Recognition of a Triparma glutathione transferase by a helical minibinder

The surface this binder covers on a glutathione transferase from Triparma is mostly helical and largely nonpolar, with a few polar and charged side chains. The 68-residue binder lays two helices against it. All structures and binding effects here are computed predictions, not experimental measurements.

Target: MNPRKEFEKLKATDVFYNRLCSAEANSFENVAFFVAGVLSATFMKVDPQLITEYCGFWIAMRLLHTVTFISAWGNVGVAIAAVRTASYVFAAAAASSLVLFAAQASS

Starting binder: SKKEELIKQILKYQEQYIKLFKVLVKLVDINDDDDDDDDDIEEIFEELFELMQDFGFTKKRIKIIANQ

Computed backbone of the complex, before any changes:
């Protein structure tokens, strides 16, 4: 029996669940922040086409994040992990941009 | 299995993201029109509220499955 092999299997399982939990924890907060950004920009009369374009981009990046998360199930390639992280960052940037546009319009 | 249940819930997030996009675009479009019906705006906010609840329920379900 190889106890090191057994520990490596347990470690891989824990890493997967930690990634799943992190994605879950960020999903709700990211959605709430994005919705606040859209509402703020909409009520401050930011250009509706700009808002819609940023909404589309945000959704695309969130869907890409989910797909790359599922694709990384069990064994993570560096390329897939990089795409997942980039999609997360680009989605956050889009939501932040909407908040910024709203703040600029209100001033 | 646990893996299948988790994947099912994660795919539910994808469906919810698509619904969220549609609801927010409706809101942007109605707010752009000067002669908006207040009942239409209220219906969109009700859809948004229900969808945010759905996101919260899916988060709770994923946590429960992960802790099994």
């Amino acid at each position: 029996m190889n106890p090191r092999k057994e520990f490596e299997k347990l470690k891989a399982t824990d890493v997967f669940y930690n990634r799943l939990c992190s994605a879950e924890a960020n999903s709700f907060e990211n959605v709430a922040f994005f919705v606040a950004g859209v509402l703020s920009a909409t009520f401050m009369k930011v250009d509706p086409q700009l808002i819609t374009e940023y909404c589309g981009f945000w959704i695309a990046m969130r869907l890409l994040h989910t797909v790359t998360f599922i694709s990384a199930w069990g064994n993570v390639g560096v390329a897939i992990a990089a795409v997942r992280t980039a999609s997360y960052v680009f989605a956050a940037a889009a939501a932040s941009s909407l908040v910024l546009f709203a703040a600029q319009a209100s001033s | 299995s646990k893996k299948e249940e988790l994947i099912k819930q994660i795919l539910k997030y994808q469906e919810q993201y698509i619904k969220l996009f549609k609801v927010l675009v409706k809101l942007v479009d109605i707010n752009d029109d000067d002669d908006d019906d207040d009942d239409d705006i209220e219906e969109i906010f009700e859809e948004l509220f229900e969808l945010m609840q759905d996101f919260g329920f899916t988060k709770k379900r994923i946590k429960i499955i992960a802790n099994q």

Mutations are in the binder, and each mutant is made from, and compared with, the best design so far.

Phe55Ile + Ile62Leu alters residues that touch target Phe28 and Val31, and Glu24, respectively. Predicted binding suffers badly. Ile55 reaches only Phe28, and Leu62 shifts to target Ala25. Losing the contact with Val31 may be part of the cost.

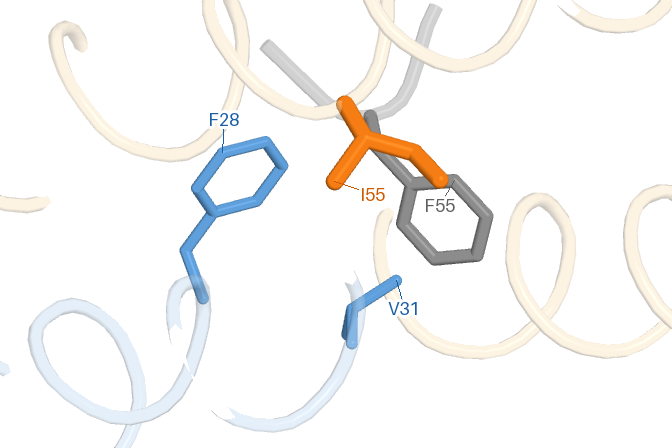
Phe55Ile beside target Phe28 and Val31, with the old side chain gray, the new one orange and target residues blue. Here and below, any dashes link polar atoms that lie close in one sampled model; the text follows the consensus of the predictions, so the two can differ.

Tyr13Leu + Asn31Pro replaces a tyrosine against target Ser27 and an asparagine hydrogen-bonded to target Thr42 and Lys45. The pair is a predicted setback. Leu13 meets target Glu24, but Pro31 keeps no steady contact and, lacking an amide hydrogen, may disturb its helix.

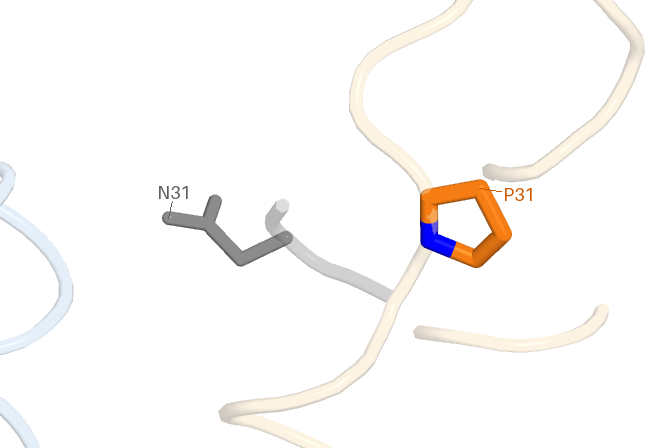
Asn31Pro, with the old binder overlaid on the new pose and no target residue near enough to draw.

Lys3Ser + Ile7Leu changes two residues resting on target Trp73. The model estimates greatly diminished binding and cannot place the mutant reliably. Serine may be too short to cover the indole ring.

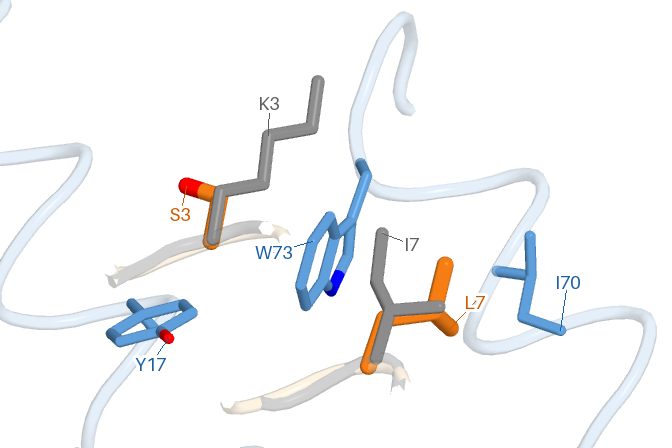
Lys3Ser and Ile7Leu near target Tyr17, Ile70 and Trp73.

In Asp32Pro + Lys60His, the aspartate lies against target Pro48 and the lysine grazes target Glu24. The mutant ranks far lower for predicted binding, with no dependable pose. Proline could distort the end of the first helix.

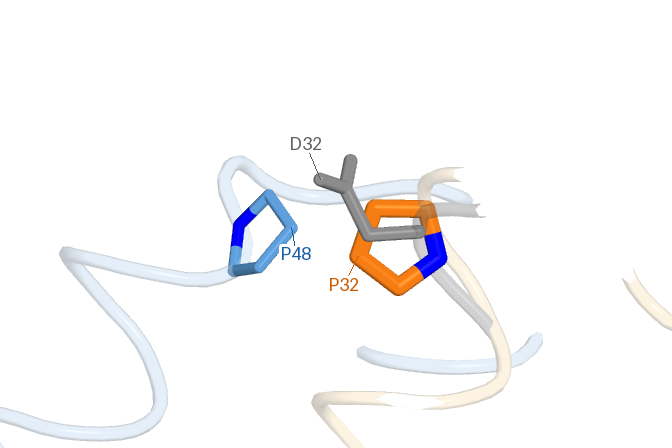
Asp32Pro beside target Pro48.

Tyr13Lys + Leu24His removes the tyrosine at target Ser27 and a leucine against target Phe34 and Val38. The computed verdict is strongly unfavorable, and the binding mode is uncertain. Histidine probably fits this nonpolar patch poorly.

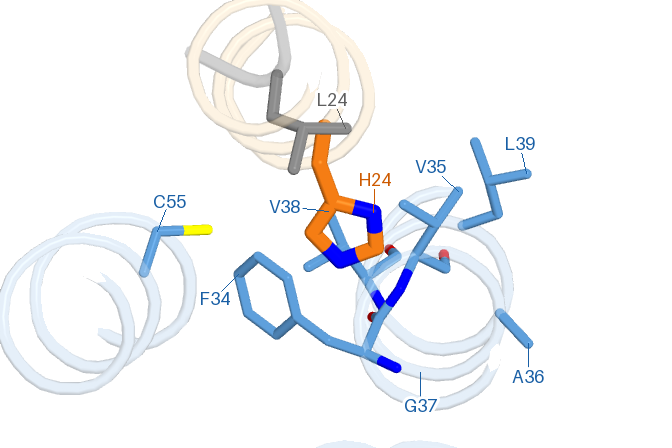
Leu24His, overlaid on the earlier pose, near target Phe34, Val38 and Cys55.

Leu6Asp + Leu24Met changes that same leucine and another that touches target Tyr17 and Leu20. The expected effect on affinity is highly detrimental, and no convincing complex emerges. Burying aspartate would be costly, though methionine's shape could also contribute.

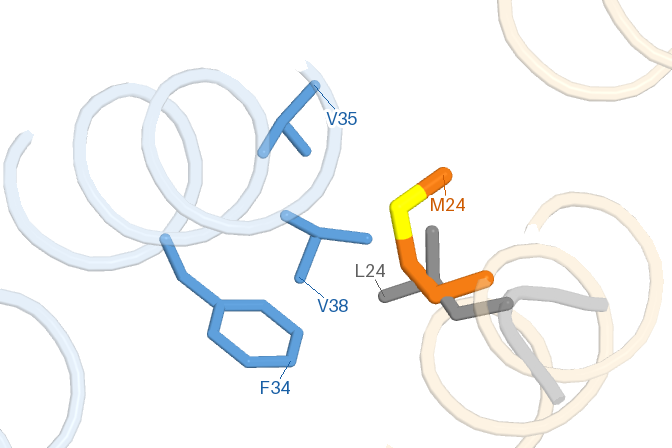
Leu24Met beside target Phe34, Val35 and Val38.

Phe21Tyr + Asn31Val alters the ring over target Cys55, Gly56 and Ile59, and the asparagine bonded to Thr42 and Lys45. Predicted binding improves, and both mutations are kept. Tyr21 retains the ring's partners, Val31 meets target Thr42 and Phe43, and binder Gln14 gains a hydrogen bond to target Thr66. Nonpolar contact at position 31 may be worth more than exposed hydrogen bonds, for which water competes.

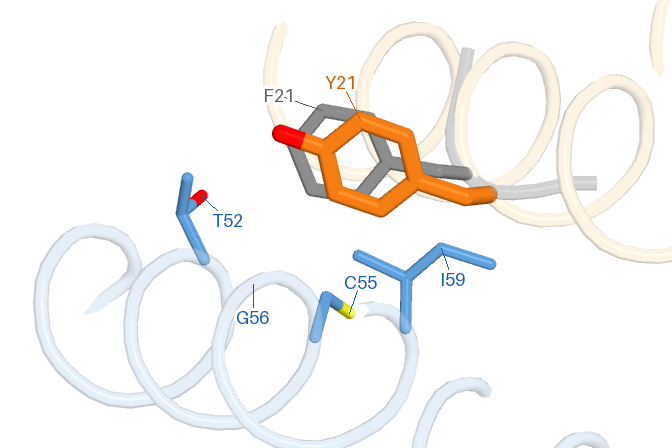
Phe21Tyr among target Thr52, Cys55, Gly56 and Ile59.

Val31Asn + Lys59Tyr removes that valine from Thr42 and Phe43, along with a lysine that touches target Ala25 and Phe28 and forms a salt bridge with Glu29. This is a large predicted setback. Asn31 recovers its hydrogen bonds but misses Phe43, while Tyr59 gives up the salt bridge and hydrogen-bonds to target Asn26. Extra hydrogen bonds apparently fail to offset the losses.

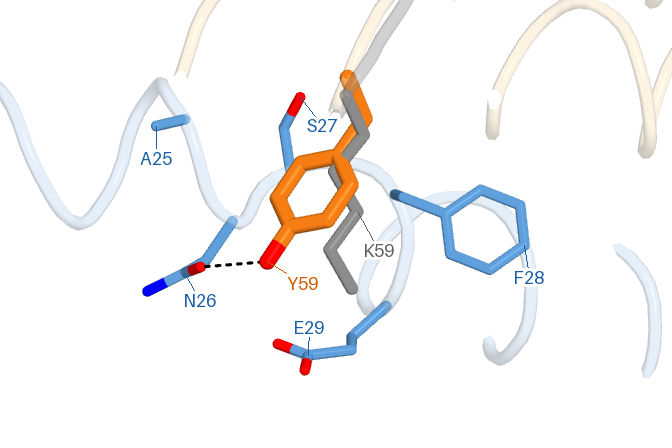
Lys59Tyr beside target Ala25 through Glu29.

Leu6Phe + Leu24Tyr replaces one leucine now against target Cys21 and Trp73 and another against Phe34 and Val38. The model estimates sharply diminished binding and finds no trustworthy pose. Either ring may be too bulky for its site.

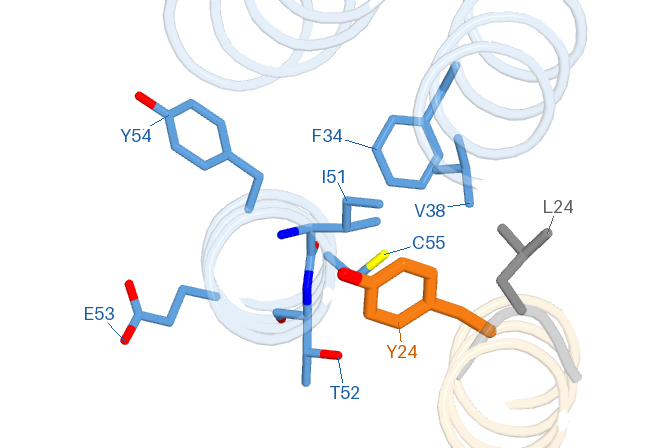
Leu24Tyr, overlaid on the earlier pose, near target Phe34, Val38, Ile51 and Cys55.

Leu20Met + Phe45Tyr alters contacts with target Val35 and Trp58, and with Leu39 and Phe43, respectively. The mutant ranks far lower for predicted binding, and its placement is unresolved. The contacts do not explain why such conservative changes cost so much.

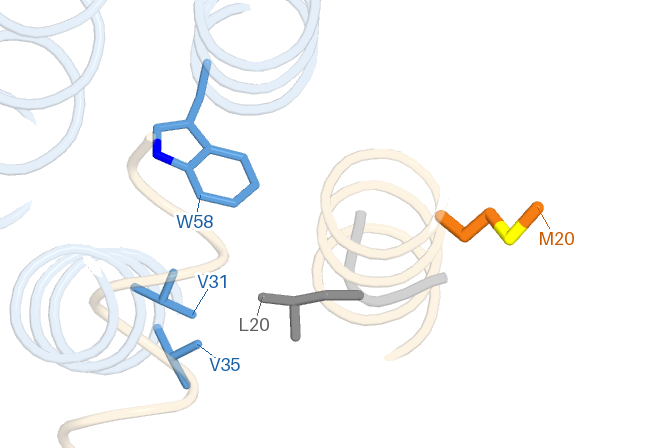
Leu20Met, overlaid on the earlier pose, near target Val31, Val35 and Trp58.

In Tyr13Leu + Val28Ile, the tyrosine now only brushes target Glu24, Ala25 and Phe28, and the valine touches target Pro48 and Ile51. The computed verdict is favorable, and both mutations carry forward. Leu13 meets Glu24, while Ile28 keeps the valine's partners and adds target Val38. Its extra carbon plausibly fills a gap. Leucine's presence here also suggests that proline caused the earlier loss with Tyr13Leu + Asn31Pro.

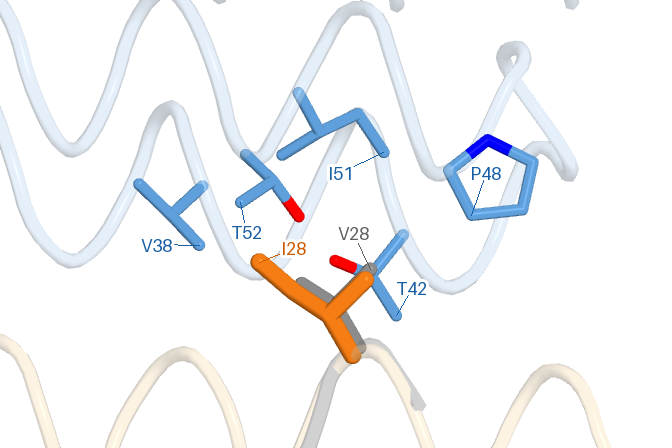
Val28Ile among target Val38, Thr42, Pro48, Ile51 and Thr52.

Phe55Ser + Gln68Asn changes the ring on target Phe28 and Val31 and a terminal glutamine with no steady contact. The expected effect on affinity is severely detrimental, leaving no reliable pose. The likelier cause is serine, which cannot cover that nonpolar surface.

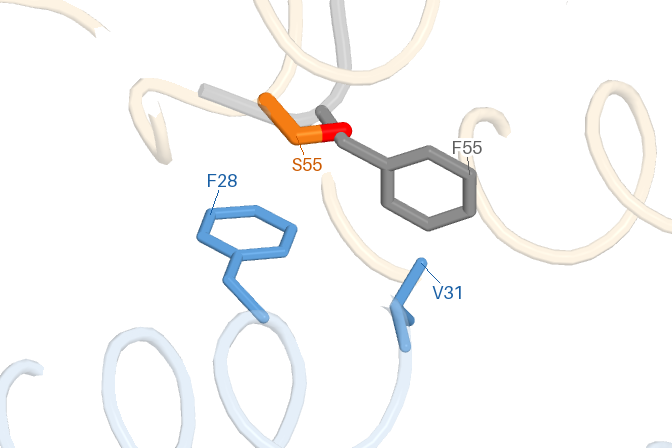
Phe55Ser beside target Phe28 and Val31.

Leu11Arg + Lys59Tyr replaces a leucine skimming target Ile70 and a lysine that now touches target Ala25, Ser27 and Phe28, hydrogen-bonding to Ser27 close to the like charge of Arg62. Predicted binding improves, making this the best design so far. Arg11 lies against Ile70, and Tyr59 against Glu24, Ser27 and Phe28. Relief of charge repulsion may help. Since Lys59Tyr fared badly alongside Val31Asn, either its value depends on context or the asparagine caused that loss.

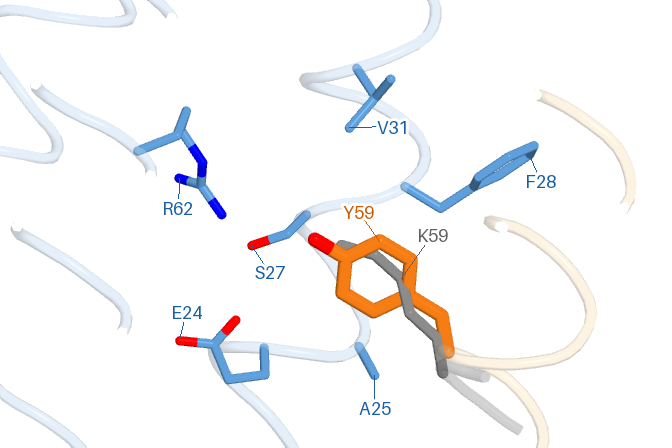
Lys59Tyr near target Glu24, Ser27, Phe28 and Arg62.

Phe55Met + Tyr59Phe alters the ring on target Phe28 and Val31 and the ring on Glu24, Ser27 and Phe28. The change is predicted to be about neutral and is not kept. Met55 touches only Val31, but Phe59 spans Ser27, Phe28 and Val31, so the two may jointly preserve coverage.

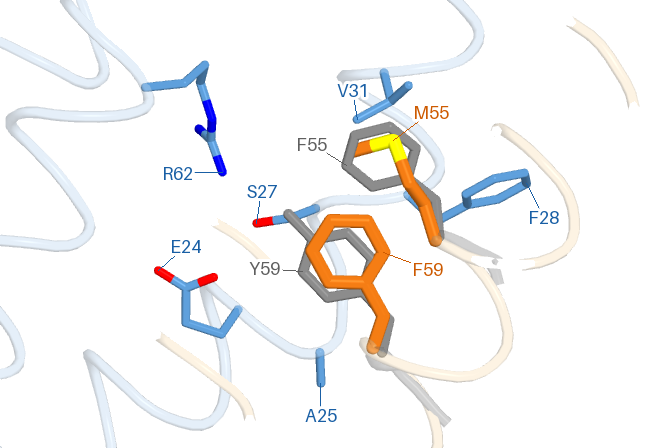
Tyr59Phe and Phe55Met near target Glu24, Ser27, Phe28 and Val31.

Leu6Gln + Met52Arg replaces a leucine against target Cys21, Phe69 and Trp73 and a methionine spanning target Phe28, Val31, Ala32 and Val35. The model estimates diminished binding. Gln6 keeps only Trp73, adding a hydrogen bond to it, and Arg52 keeps only Phe28. One polar bond seems poor compensation for the lost hydrophobic contact.

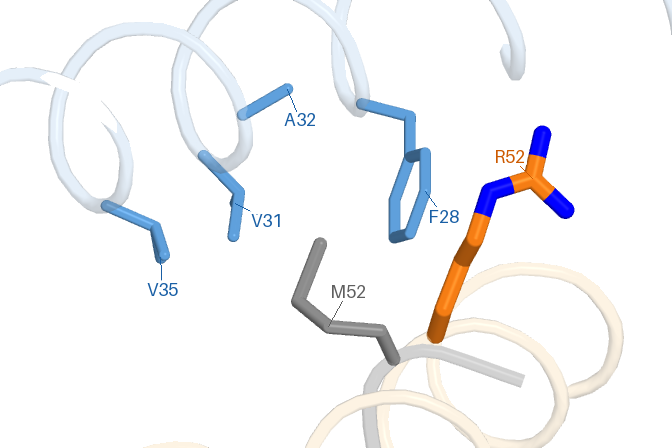
Met52Arg beside target Phe28, Val31, Ala32 and Val35.

Tyr21Ser + Tyr59Asn removes the rings over target Cys55, Gly56 and Ile59 and over Glu24, Ser27 and Phe28. The mutant ranks far lower for predicted binding and cannot be positioned with confidence. Short polar side chains probably leave these patches uncovered.

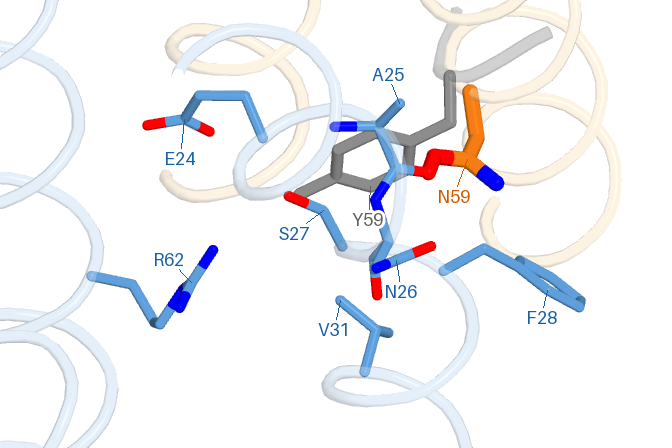
Tyr59Asn near target Glu24, Ser27, Phe28 and Arg62.

Ile18Ala + Gly56Asn changes residues in marginal contact with target Leu63 and Phe28, respectively. The computed verdict is roughly neutral, and neither is kept. Ala18 has no steady partner, while Asn56 rests on Phe28. Both positions seem peripheral.

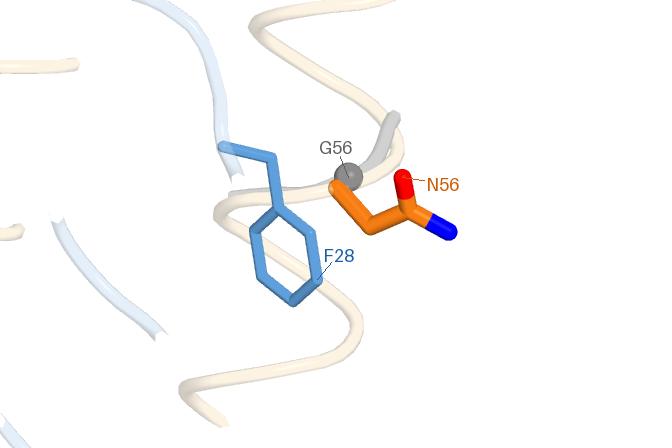
Gly56Asn beside target Phe28.

Leu48Tyr + Phe55Tyr alters a leucine on target Val35 and Leu39 and the ring on Phe28 and Val31. The expected effect on affinity is very detrimental, with no credible pose. Added bulk or buried hydroxyl groups may be responsible.

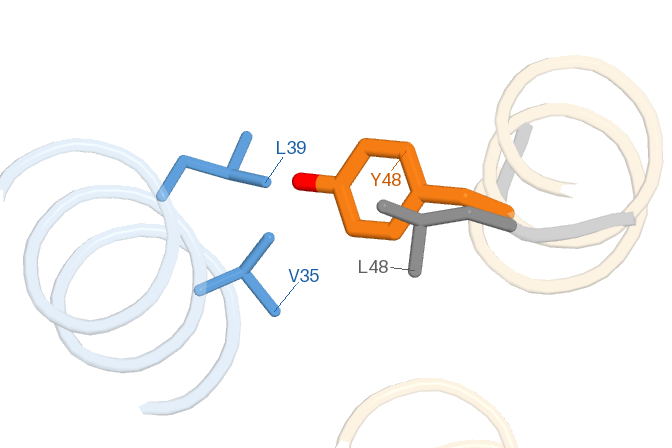
Leu48Tyr, overlaid on the earlier pose, near target Val35 and Leu39.

The best design overall carries Leu11Arg + Tyr13Leu + Phe21Tyr + Val28Ile + Asn31Val + Lys59Tyr. Its predicted binding is far better than the starting binder's, and its interface is modelled with confidence.

Final binder: SKKEELIKQIRKLQEQYIKLYKVLVKLIDIVDDDDDDDDDIEEIFEELFELMQDFGFTYKRIKIIANQ

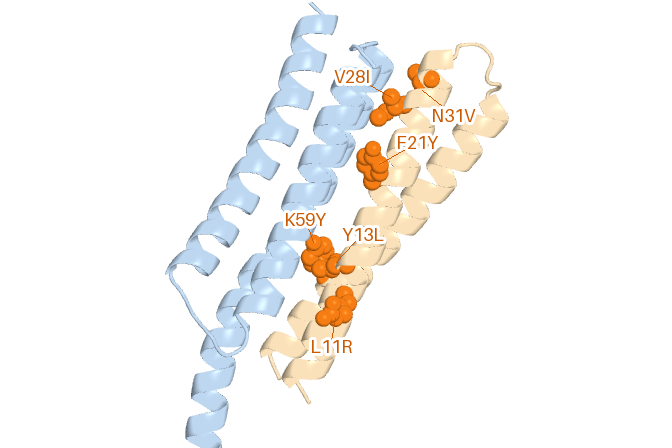
The final complex, with the target pale blue, the binder pale orange and the mutated side chains as orange spheres.

The predictions favor a closely fitted nonpolar face, although paired mutations leave each residue's share uncertain. On the binder's first helix, that means leucine at 6 by target Trp73, leucines at 20 and 24 by Phe34, a ring at 21 over Gly56, isoleucine at 28 by Pro48 and valine at 31 by Phe43. Binder Gln14 and Tyr17, never varied, hydrogen-bond to target Thr66 and Arg62, and the favored design also sets Arg11 against target Ile70.

On the second helix, the predictions favor binder Phe45, Leu48 and Met52 along the target ridge from Phe43 to Phe28. Binder positions 55 and 59 cover target Phe28 and Val31 about equally well as phenylalanine and tyrosine or as methionine and phenylalanine. The models argue against proline at 31 or 32, small or polar replacements at nonpolar contacts, and larger rings in place of the interface leucines.